# Fitting a nanobody to a Saccharibacteria cysteine methyltransferase

A histidine beside a tryptophan, in a loop flanked by helices, marked the site examined on this cysteine methyltransferase from unclassified Candidatus Saccharibacteria. The target sequence may be one domain of the protein, and the binder was a 113-residue nanobody (VHH).

Target sequence: MPNADFRVRVEKIISQLPADKVTTYGDVAALAGSAYASRVVGGIAHYGNPELPWHRLVNRRGGLAVGFPGGPDVQRQLLLQDGIQCIDNKVVNFEDLRWHPNFL

Starting binder sequence: QVQLQESGGGLVQAGGSLRLSCAASGNISDLYFMGWYRQAPGKEREFVAAILRSGLTAYADSVKGRFTISRDNAKNTVYLQMNSLKPEDTAVYYCASGNNGYWGQGTQVTVSS

The two are predicted to dock like this:
Amino acid sequence: MPNADFRVRVEKIISQLPADKVTTYGDVAALAGSAYASRVVGGIAHYGNPELPWHRLVNRRGGLAVGFPGGPDVQRQLLLQDGIQCIDNKVVNFEDLRWHPNFL
Amino acid sequence: QVQLQESGGGLVQAGGSLRLSCAASGNISDLYFMGWYRQAPGKEREFVAAILRSGLTAYADSVKGRFTISRDNAKNTVYLQMNSLKPEDTAVYYCASGNNGYWGQGTQVTVSS
């Protein structure tokens, strides 16, 4: 089970997410050192530092969260305000917009 | 623990305006997502509007252009300005803290034709 240091590492990773990029629960979990803990990353998005761009977390296929508060259309509207378009609850050009940090 | 209390509901003629308030007992600036939902008799509770800590907002299609959500973190309050009200806006309006599970008691809005 990931420990308290995992949440700190997750929040640090999210704080480095570029303004025009998205990331995935799995990518963040792997970067934070526990690749199996993608569900825990989703949980941290609910109670973590509210200054961080949690709405830019998507699944491995670029899909929006079905369980996003108010539904995936809410997430879509929030992403659009960041300049990120979605069609059929998936990020358009997901692989181009997917963050690939160099510090690994 | 956060407790939410709605106010500002009432009876209004179609075309009129109301402003709902949602006062928090805790600090809402620690909550990422605050929202308004509504439930009409015999219908499912539906999303109305949301505002993030950052100020980003989202609206249901049925209220876009008529309703405006805002937050004042210093006053621990979220507002819903409702303009151009229609009879189909009649419902109990609930304030909620998104994924944290905090809900208010609801305030009745009744729009007469």

All structures, and every verdict on whether binding rose, fell or held, came from computation rather than measurement. Numbering runs sequentially along each chain, not by an antibody scheme.

In the starting model, the binder's CDR1 lay against the target's loops, including that histidine, H55. CDR2 reached from those loops to the target helix bearing V74, Q77, L78 and Q81, while CDR3 touched the target's H46. Each variant was compared with the reference, meaning the best design up to that point.

## 1. L to I at position 52

With L to I at binder position 52, the variant was predicted to outperform the starting design by a wide margin. Both side chains packed from CDR2 against the target's H55 and L78, so the contacts did not explain the gain. Isoleucine is equally hydrophobic but branches nearer the backbone, which may have given a better fit. This variant became the reference.

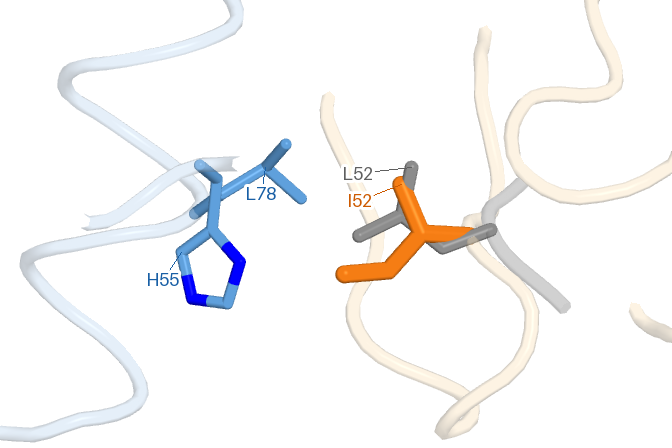
L to I at binder position 52, with the old side chain in gray, the new one in orange, and the target's H55 and L78 in blue. In every panel, a dashed line is a polar contact in that particular model; the discussion ignores those that don't recur across predictions.

## 2. A to Q at position 50, G to K at position 98

Engineered into the reference, A to Q at position 50 and G to K at position 98 greatly loosened predicted binding. The binder's A50 in CDR2 had only grazed the target's V74, and its G98 in CDR3 the target's P69. The variant could not be placed reliably on the target. Long polar side chains may have crowded these nonpolar residues, though either replacement could have been responsible. Neither was kept.

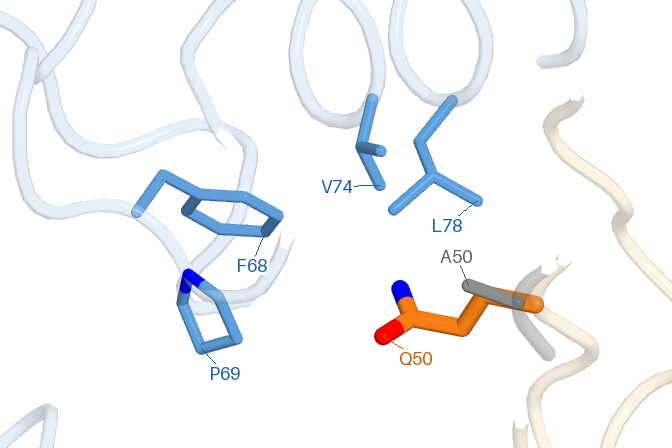
A to Q at binder position 50, near the target's F68, P69, V74 and L78.

## 3. G to Y at position 98, N to S at position 100

Binding was modelled for G to Y at position 98 with N to S at position 100, which together hurt it badly. In CDR3, the tyrosine packed on the target's H46 and P69, while the serine lost the asparagine's faint contact with P69 and G70. Elsewhere, binder I52 left target H55, and binder D61 approached the similarly charged target D73. The new CDR3 packing may have come at the expense of the wider fit, and the reference stood.

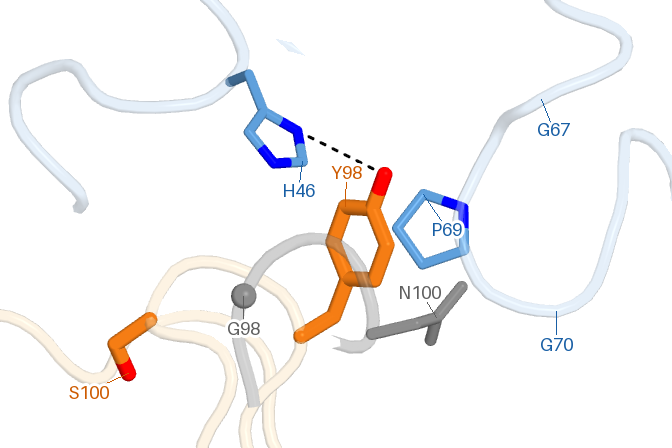
G to Y at binder position 98 and N to S at position 100, with the target's H46, G67, P69 and G70.

## 4. Y to W at position 32, T to Y at position 57

The variant carrying Y to W at position 32 and T to Y at position 57 outperformed the reference in the prediction. In CDR1, the tryptophan kept the tyrosine's packing on target P50 and W54 and extended it to H55 and F68. It traded hydrogen bonds with H55 for one to the backbone of target L52.

In CDR2, Y57 retained the backbone hydrogen bond to target Q81 and added packing there, although binder L56 lost contact with target L78. Either larger ring could have helped by covering more surface. Both were carried forward.

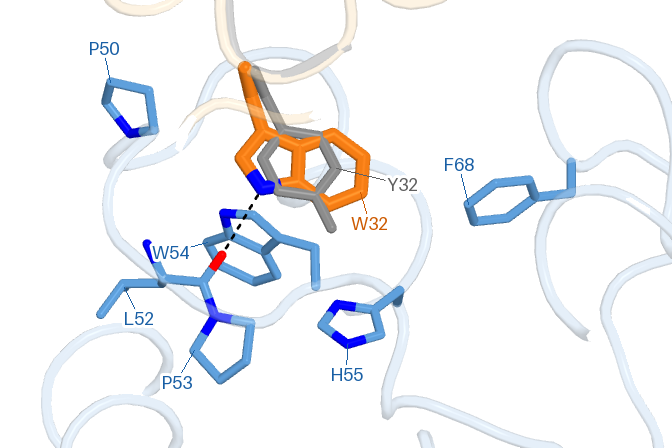
Y to W at binder position 32, among the target's P50, L52, P53, W54, H55 and F68.

## 5. W to S at position 32, N to V at position 100

Introducing W to S at position 32 and N to V at position 100 sharply weakened computed binding. Of the tryptophan's target partners, serine kept only P50, and the valine made no lasting contact. Binder I52 again left target H55, and binder D61 neared target D73, though binder N99 gained a hydrogen bond to the backbone of target H46. Losing the large ring was the likelier cause, but it was not tested alone. The pair was dropped.

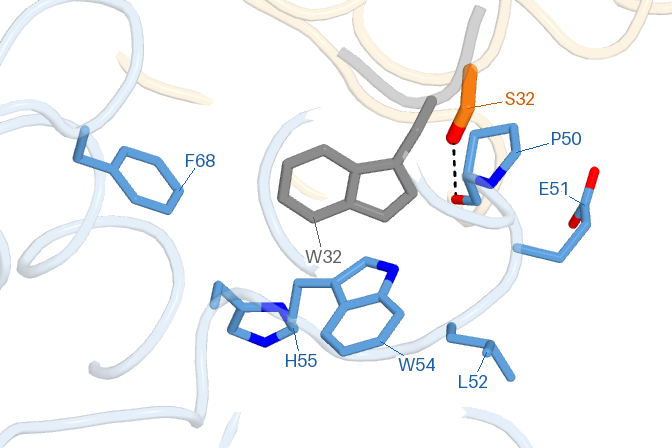
W to S at binder position 32, with the target's P50, E51, L52, W54, H55 and F68.

## 6. F to L at position 33, L to S at position 56

F to L at position 33, evaluated with L to S at position 56, hurt predicted binding. The CDR1 phenylalanine had covered the target's F68, P69 and V74, whereas leucine reached only P69. The CDR2 serine stayed on target Q81 but gave up H55. Binder I52 also lost H55, and binder N99 lost contacts with target H46 and P69. Thinner packing on both loops plausibly explained the decline, and the reference was unchanged.

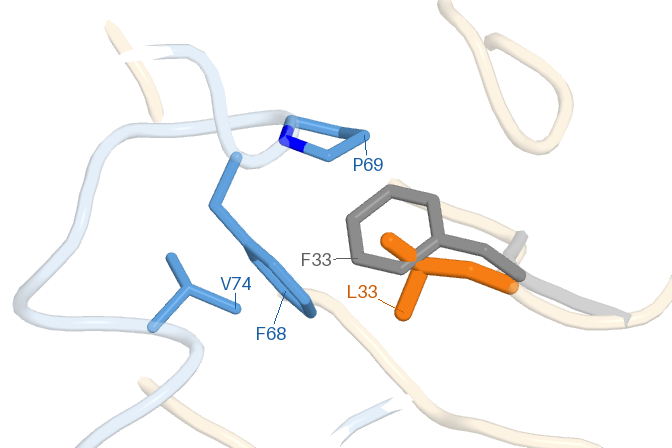
F to L at binder position 33, facing the target's F68, P69 and V74.

## 7. I to T at position 52

With I to T at position 52, the binder was predicted to fall far short of the reference. Threonine still met target L78 but no longer H55. Binder W32 also lost its packing on target H55 and F68 and its hydrogen bond to the target's L52 backbone. Threonine branches as isoleucine does but is shorter and polar, suggesting that the position needed hydrophobic reach as well as shape. Isoleucine stayed.

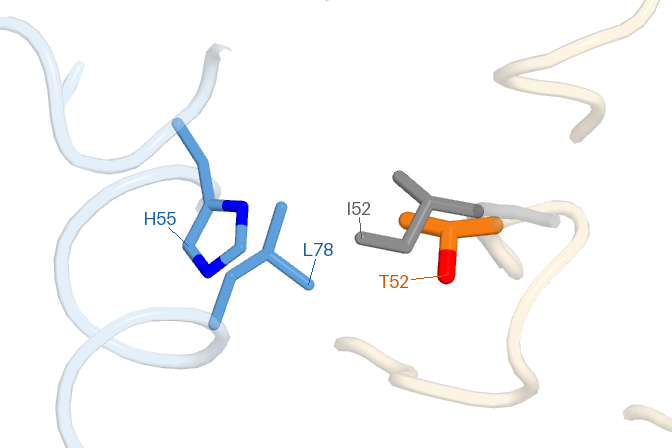
I to T at binder position 52, beside the target's H55 and L78.

## 8. F to A at position 33, A to K at position 58

Built into the reference, F to A at position 33 and A to K at position 58 greatly loosened modelled binding. No trustworthy bound arrangement emerged. One replacement removed the ring covering target F68, P69 and V74; the other put a long, charged chain where a CDR2 methyl group had met target V74 and Q77. A cavity, crowding or both could have been the cause, and neither replacement was retained.

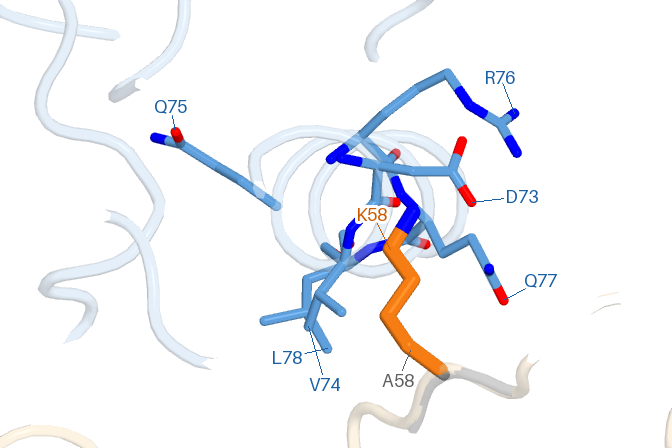
A to K at binder position 58, with the variant laid onto the earlier design's pose beside target residues D73 through L78.

## 9. R to E at position 53

Binding was computed for R to E at position 53, which hurt it severely. The CDR2 arginine had packed on target P50 and E51 and formed a salt bridge with E51. Glutamate kept the packing but set one negative charge beside another. Repulsion in place of attraction was the natural explanation, and the reference kept its arginine.

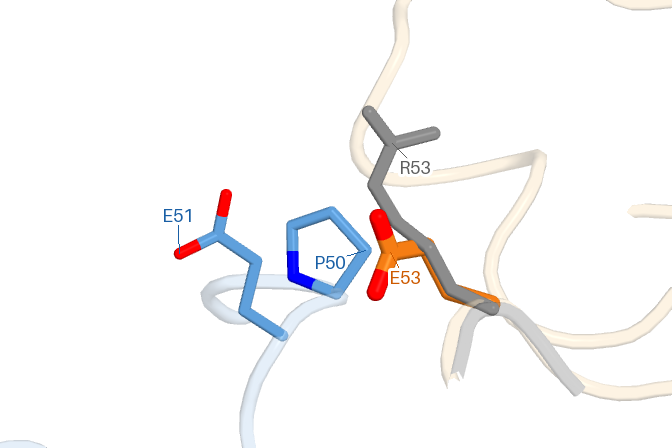
R to E at binder position 53, next to the target's P50 and E51.

## 10. F to I at position 33, R to Y at position 53

Given F to I at position 33 and R to Y at position 53, the binder was predicted to outperform the reference. Isoleucine held target F68 and P69 but released V74. Tyrosine packed on target P50 and E51 without the salt bridge, which was therefore dispensable in this combination. A ring against proline may have been favorable, but the contacts did not account for the gain, and neither replacement could be credited alone. Both entered the reference.

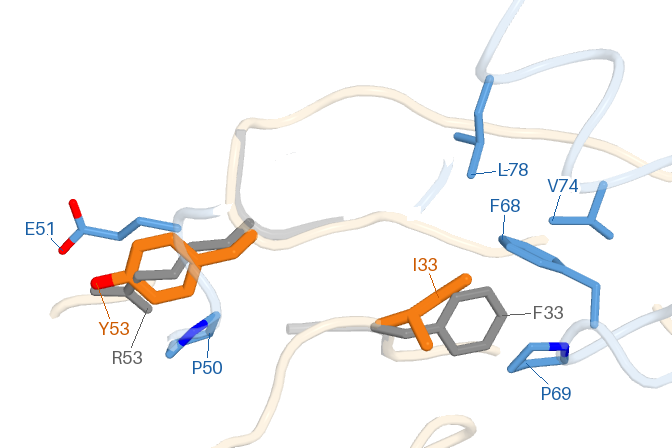
F to I at binder position 33 and R to Y at position 53, with the target's P50, E51, F68, P69, V74 and L78.

## 11. L to N at position 56, Y to L at position 57

Together, L to N at position 56 and Y to L at position 57 loosened predicted binding. Asparagine left target H55, packed on L78 and Q81, and hydrogen-bonded to D82 and the L78 backbone. Leucine at 57 kept both kinds of contact that tyrosine had made with target Q81. The new hydrogen bonds may not have repaid the cost of shedding water, or the smaller residue at 57 may have covered less surface. The pair was set aside.

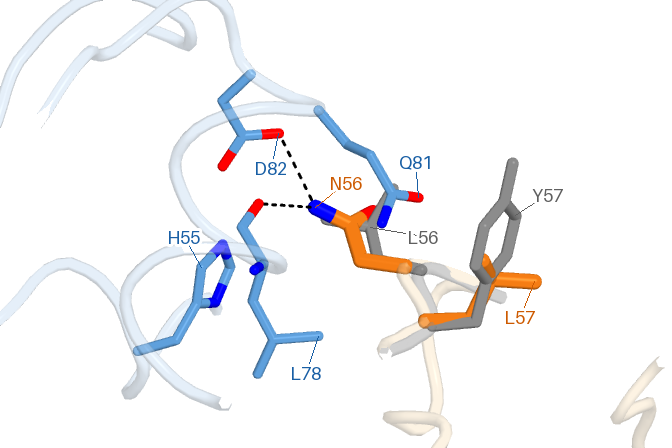
L to N at binder position 56 and Y to L at position 57, near the target's H55, L78, Q81 and D82.

## 12. D to F at position 30, L to F at position 56

Evaluated as a pair, D to F at position 30 and L to F at position 56 neither helped nor hurt predicted binding appreciably. In CDR1, F30 packed on target Y47, which the aspartate had only brushed. Binder F56 kept target Q81 and exchanged H55 for D82. The changes may each have been minor or may have offset one another, and the reference remained.

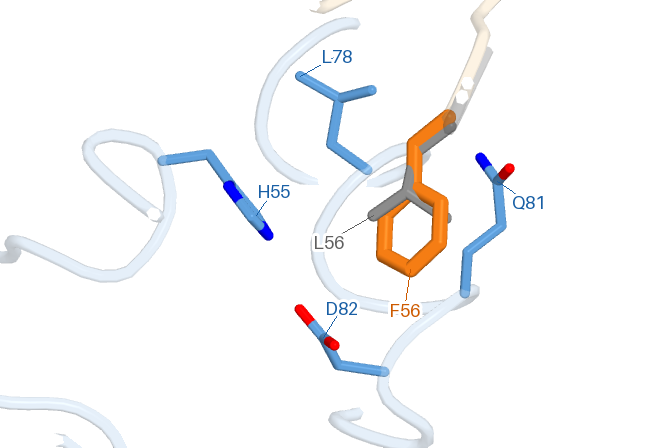
L to F at binder position 56, with the target's H55, L78, Q81 and D82.

## 13. W to Y at position 32

With W to Y at position 32, the binder was predicted to perform much like the reference. The restored tyrosine packed on target P50 and W54 and hydrogen-bonded to the side chain and backbone of H55, apparently making up for the tryptophan's broader packing. This hinted that Y57 had supplied the gain in variant 4, although positions 33 and 53 had changed since. Tryptophan was retained.

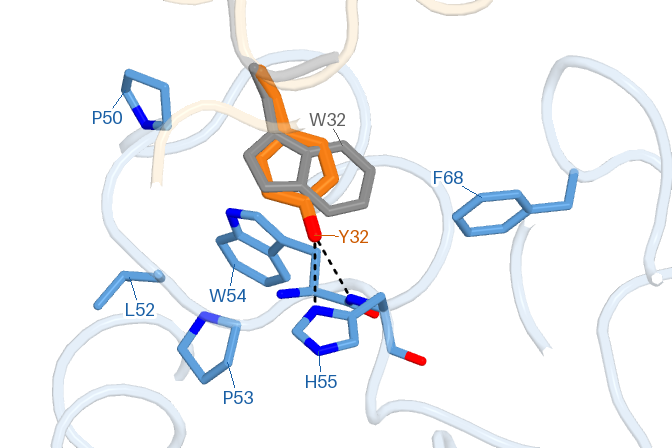
W to Y at binder position 32, among the target's P50, L52, P53, W54, H55 and F68.

## 14. S to R at position 29, Y to D at position 53

Placed in the reference, S to R at position 29 and Y to D at position 53 greatly weakened modelled binding. The CDR1 serine had scarcely reached target P50. Arginine packed on target Y47 and G48 and formed a salt bridge with E11, but also approached the positive R7.

Aspartate at 53 kept target P50 and lost E51. Binder L56 left target H55, while binder W32 gained a hydrogen bond to the backbone of target P50. As in variant 9, an acid at 53 was suspect, though R29 may have contributed. Neither was adopted.

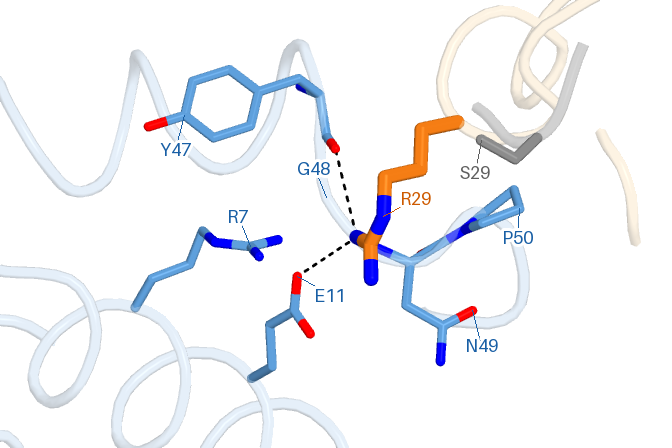
S to R at binder position 29, near the target's R7, E11, Y47, G48, N49 and P50.

## 15. A to L at position 58

Binding was modelled for A to L at position 58, which hurt it heavily. Alanine had sat against target V74 and Q77, and the leucine variant yielded no dependable complex. Since leucine is uncharged, this pointed to a lack of room against the helix, which would also fit the lysine in variant 8. Alanine stayed.

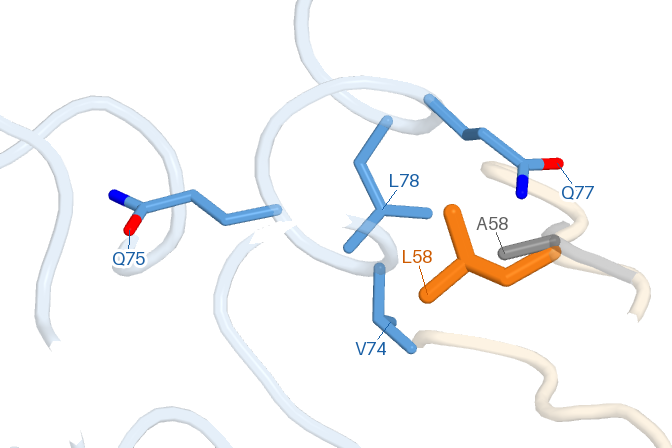
A to L at binder position 58, with the variant laid onto the earlier design's pose beside the target's V74, Q75, Q77 and L78.

## 16. N to K at position 99

The binder with N to K at position 99 roughly matched the reference in the prediction. Both CDR3 side chains packed on target H46, and lysine found no salt bridge, suggesting that its length and charge mattered little here. It was not carried forward.

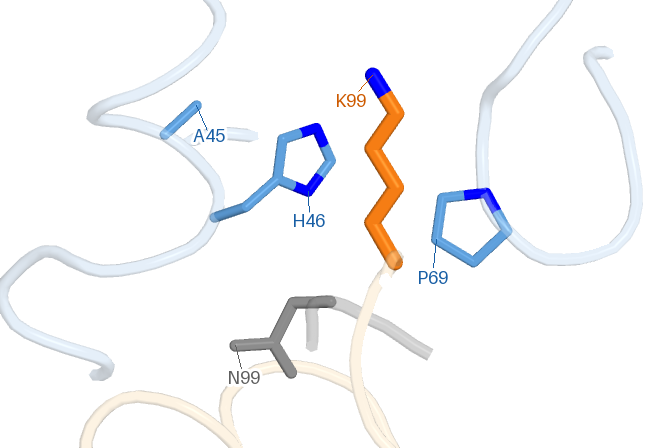
N to K at binder position 99, beside the target's A45, H46 and P69.

## 17. G to L at position 98

Engineered into the reference, G to L at position 98 largely preserved predicted binding. Leucine packed on target P69, where glycine had made no stable contact. In exchange, the binder's W32 and Y37 lost their hydrogen bonds to the backbones of target L52 and G70, respectively, and its I33 left target F68. Gains and losses seemed to cancel, and glycine remained.

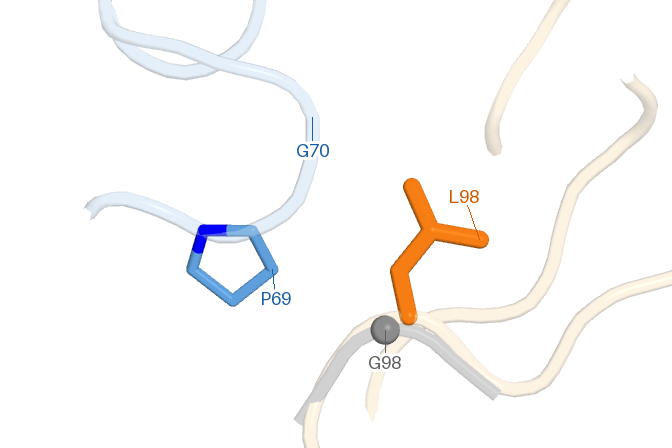
G to L at binder position 98, near the target's P69 and G70.

## What the predictions favored

The best design overall was variant 10, with a confidently modelled interface and far better predicted binding than the start. It carried Y to W at position 32, F to I at 33, L to I at 52, R to Y at 53 and T to Y at 57.

Final binder sequence: QVQLQESGGGLVQAGGSLRLSCAASGNISDLWIMGWYRQAPGKEREFVAAIIYSGLYAYADSVKGRFTISRDNAKNTVYLQMNSLKPEDTAVYYCASGNNGYWGQGTQVTVSS

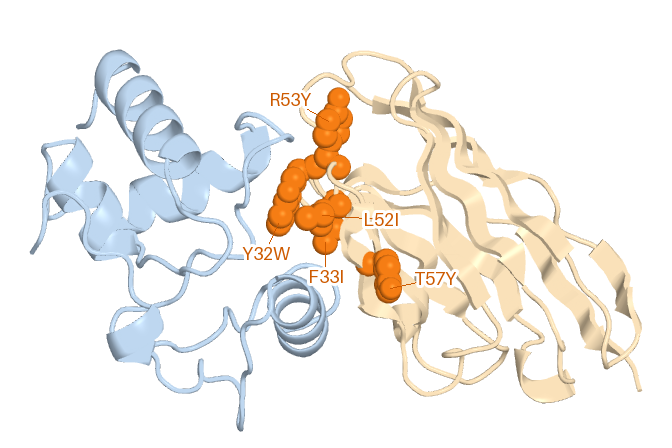
The whole final complex, with the target in pale blue, the binder in pale orange, and side chains that differ from the start as orange spheres.

The predictions favored close packing by CDR1 and CDR2. Binder position 52 gave the clearest preference, for isoleucine across target H55 and L78. Position 32 suited tryptophan or tyrosine against target P50, W54 and H55. Isoleucine at 33 over target F68 and P69 did best together with tyrosine at 53 against P50 and E51.

Along the target helix, the favored binder residues were a hydrophobe at 56, tyrosine at 57 against Q81, and a small alanine at 58 against V74 and Q77. Binder Y59 hydrogen-bonded through its backbone to target Q77, and framework Y37 and F47 covered target G70 and V74, but these were never varied. Added contacts from positions 29, 30 and 98 brought no predicted gain in the variants tried.

The single replacements argued against a small polar residue at 52, an acid at 53 and bulk at 58. Less firmly, the pairs argued against small side chains at 32 or 33, polar ones at 56, and a long one at 50.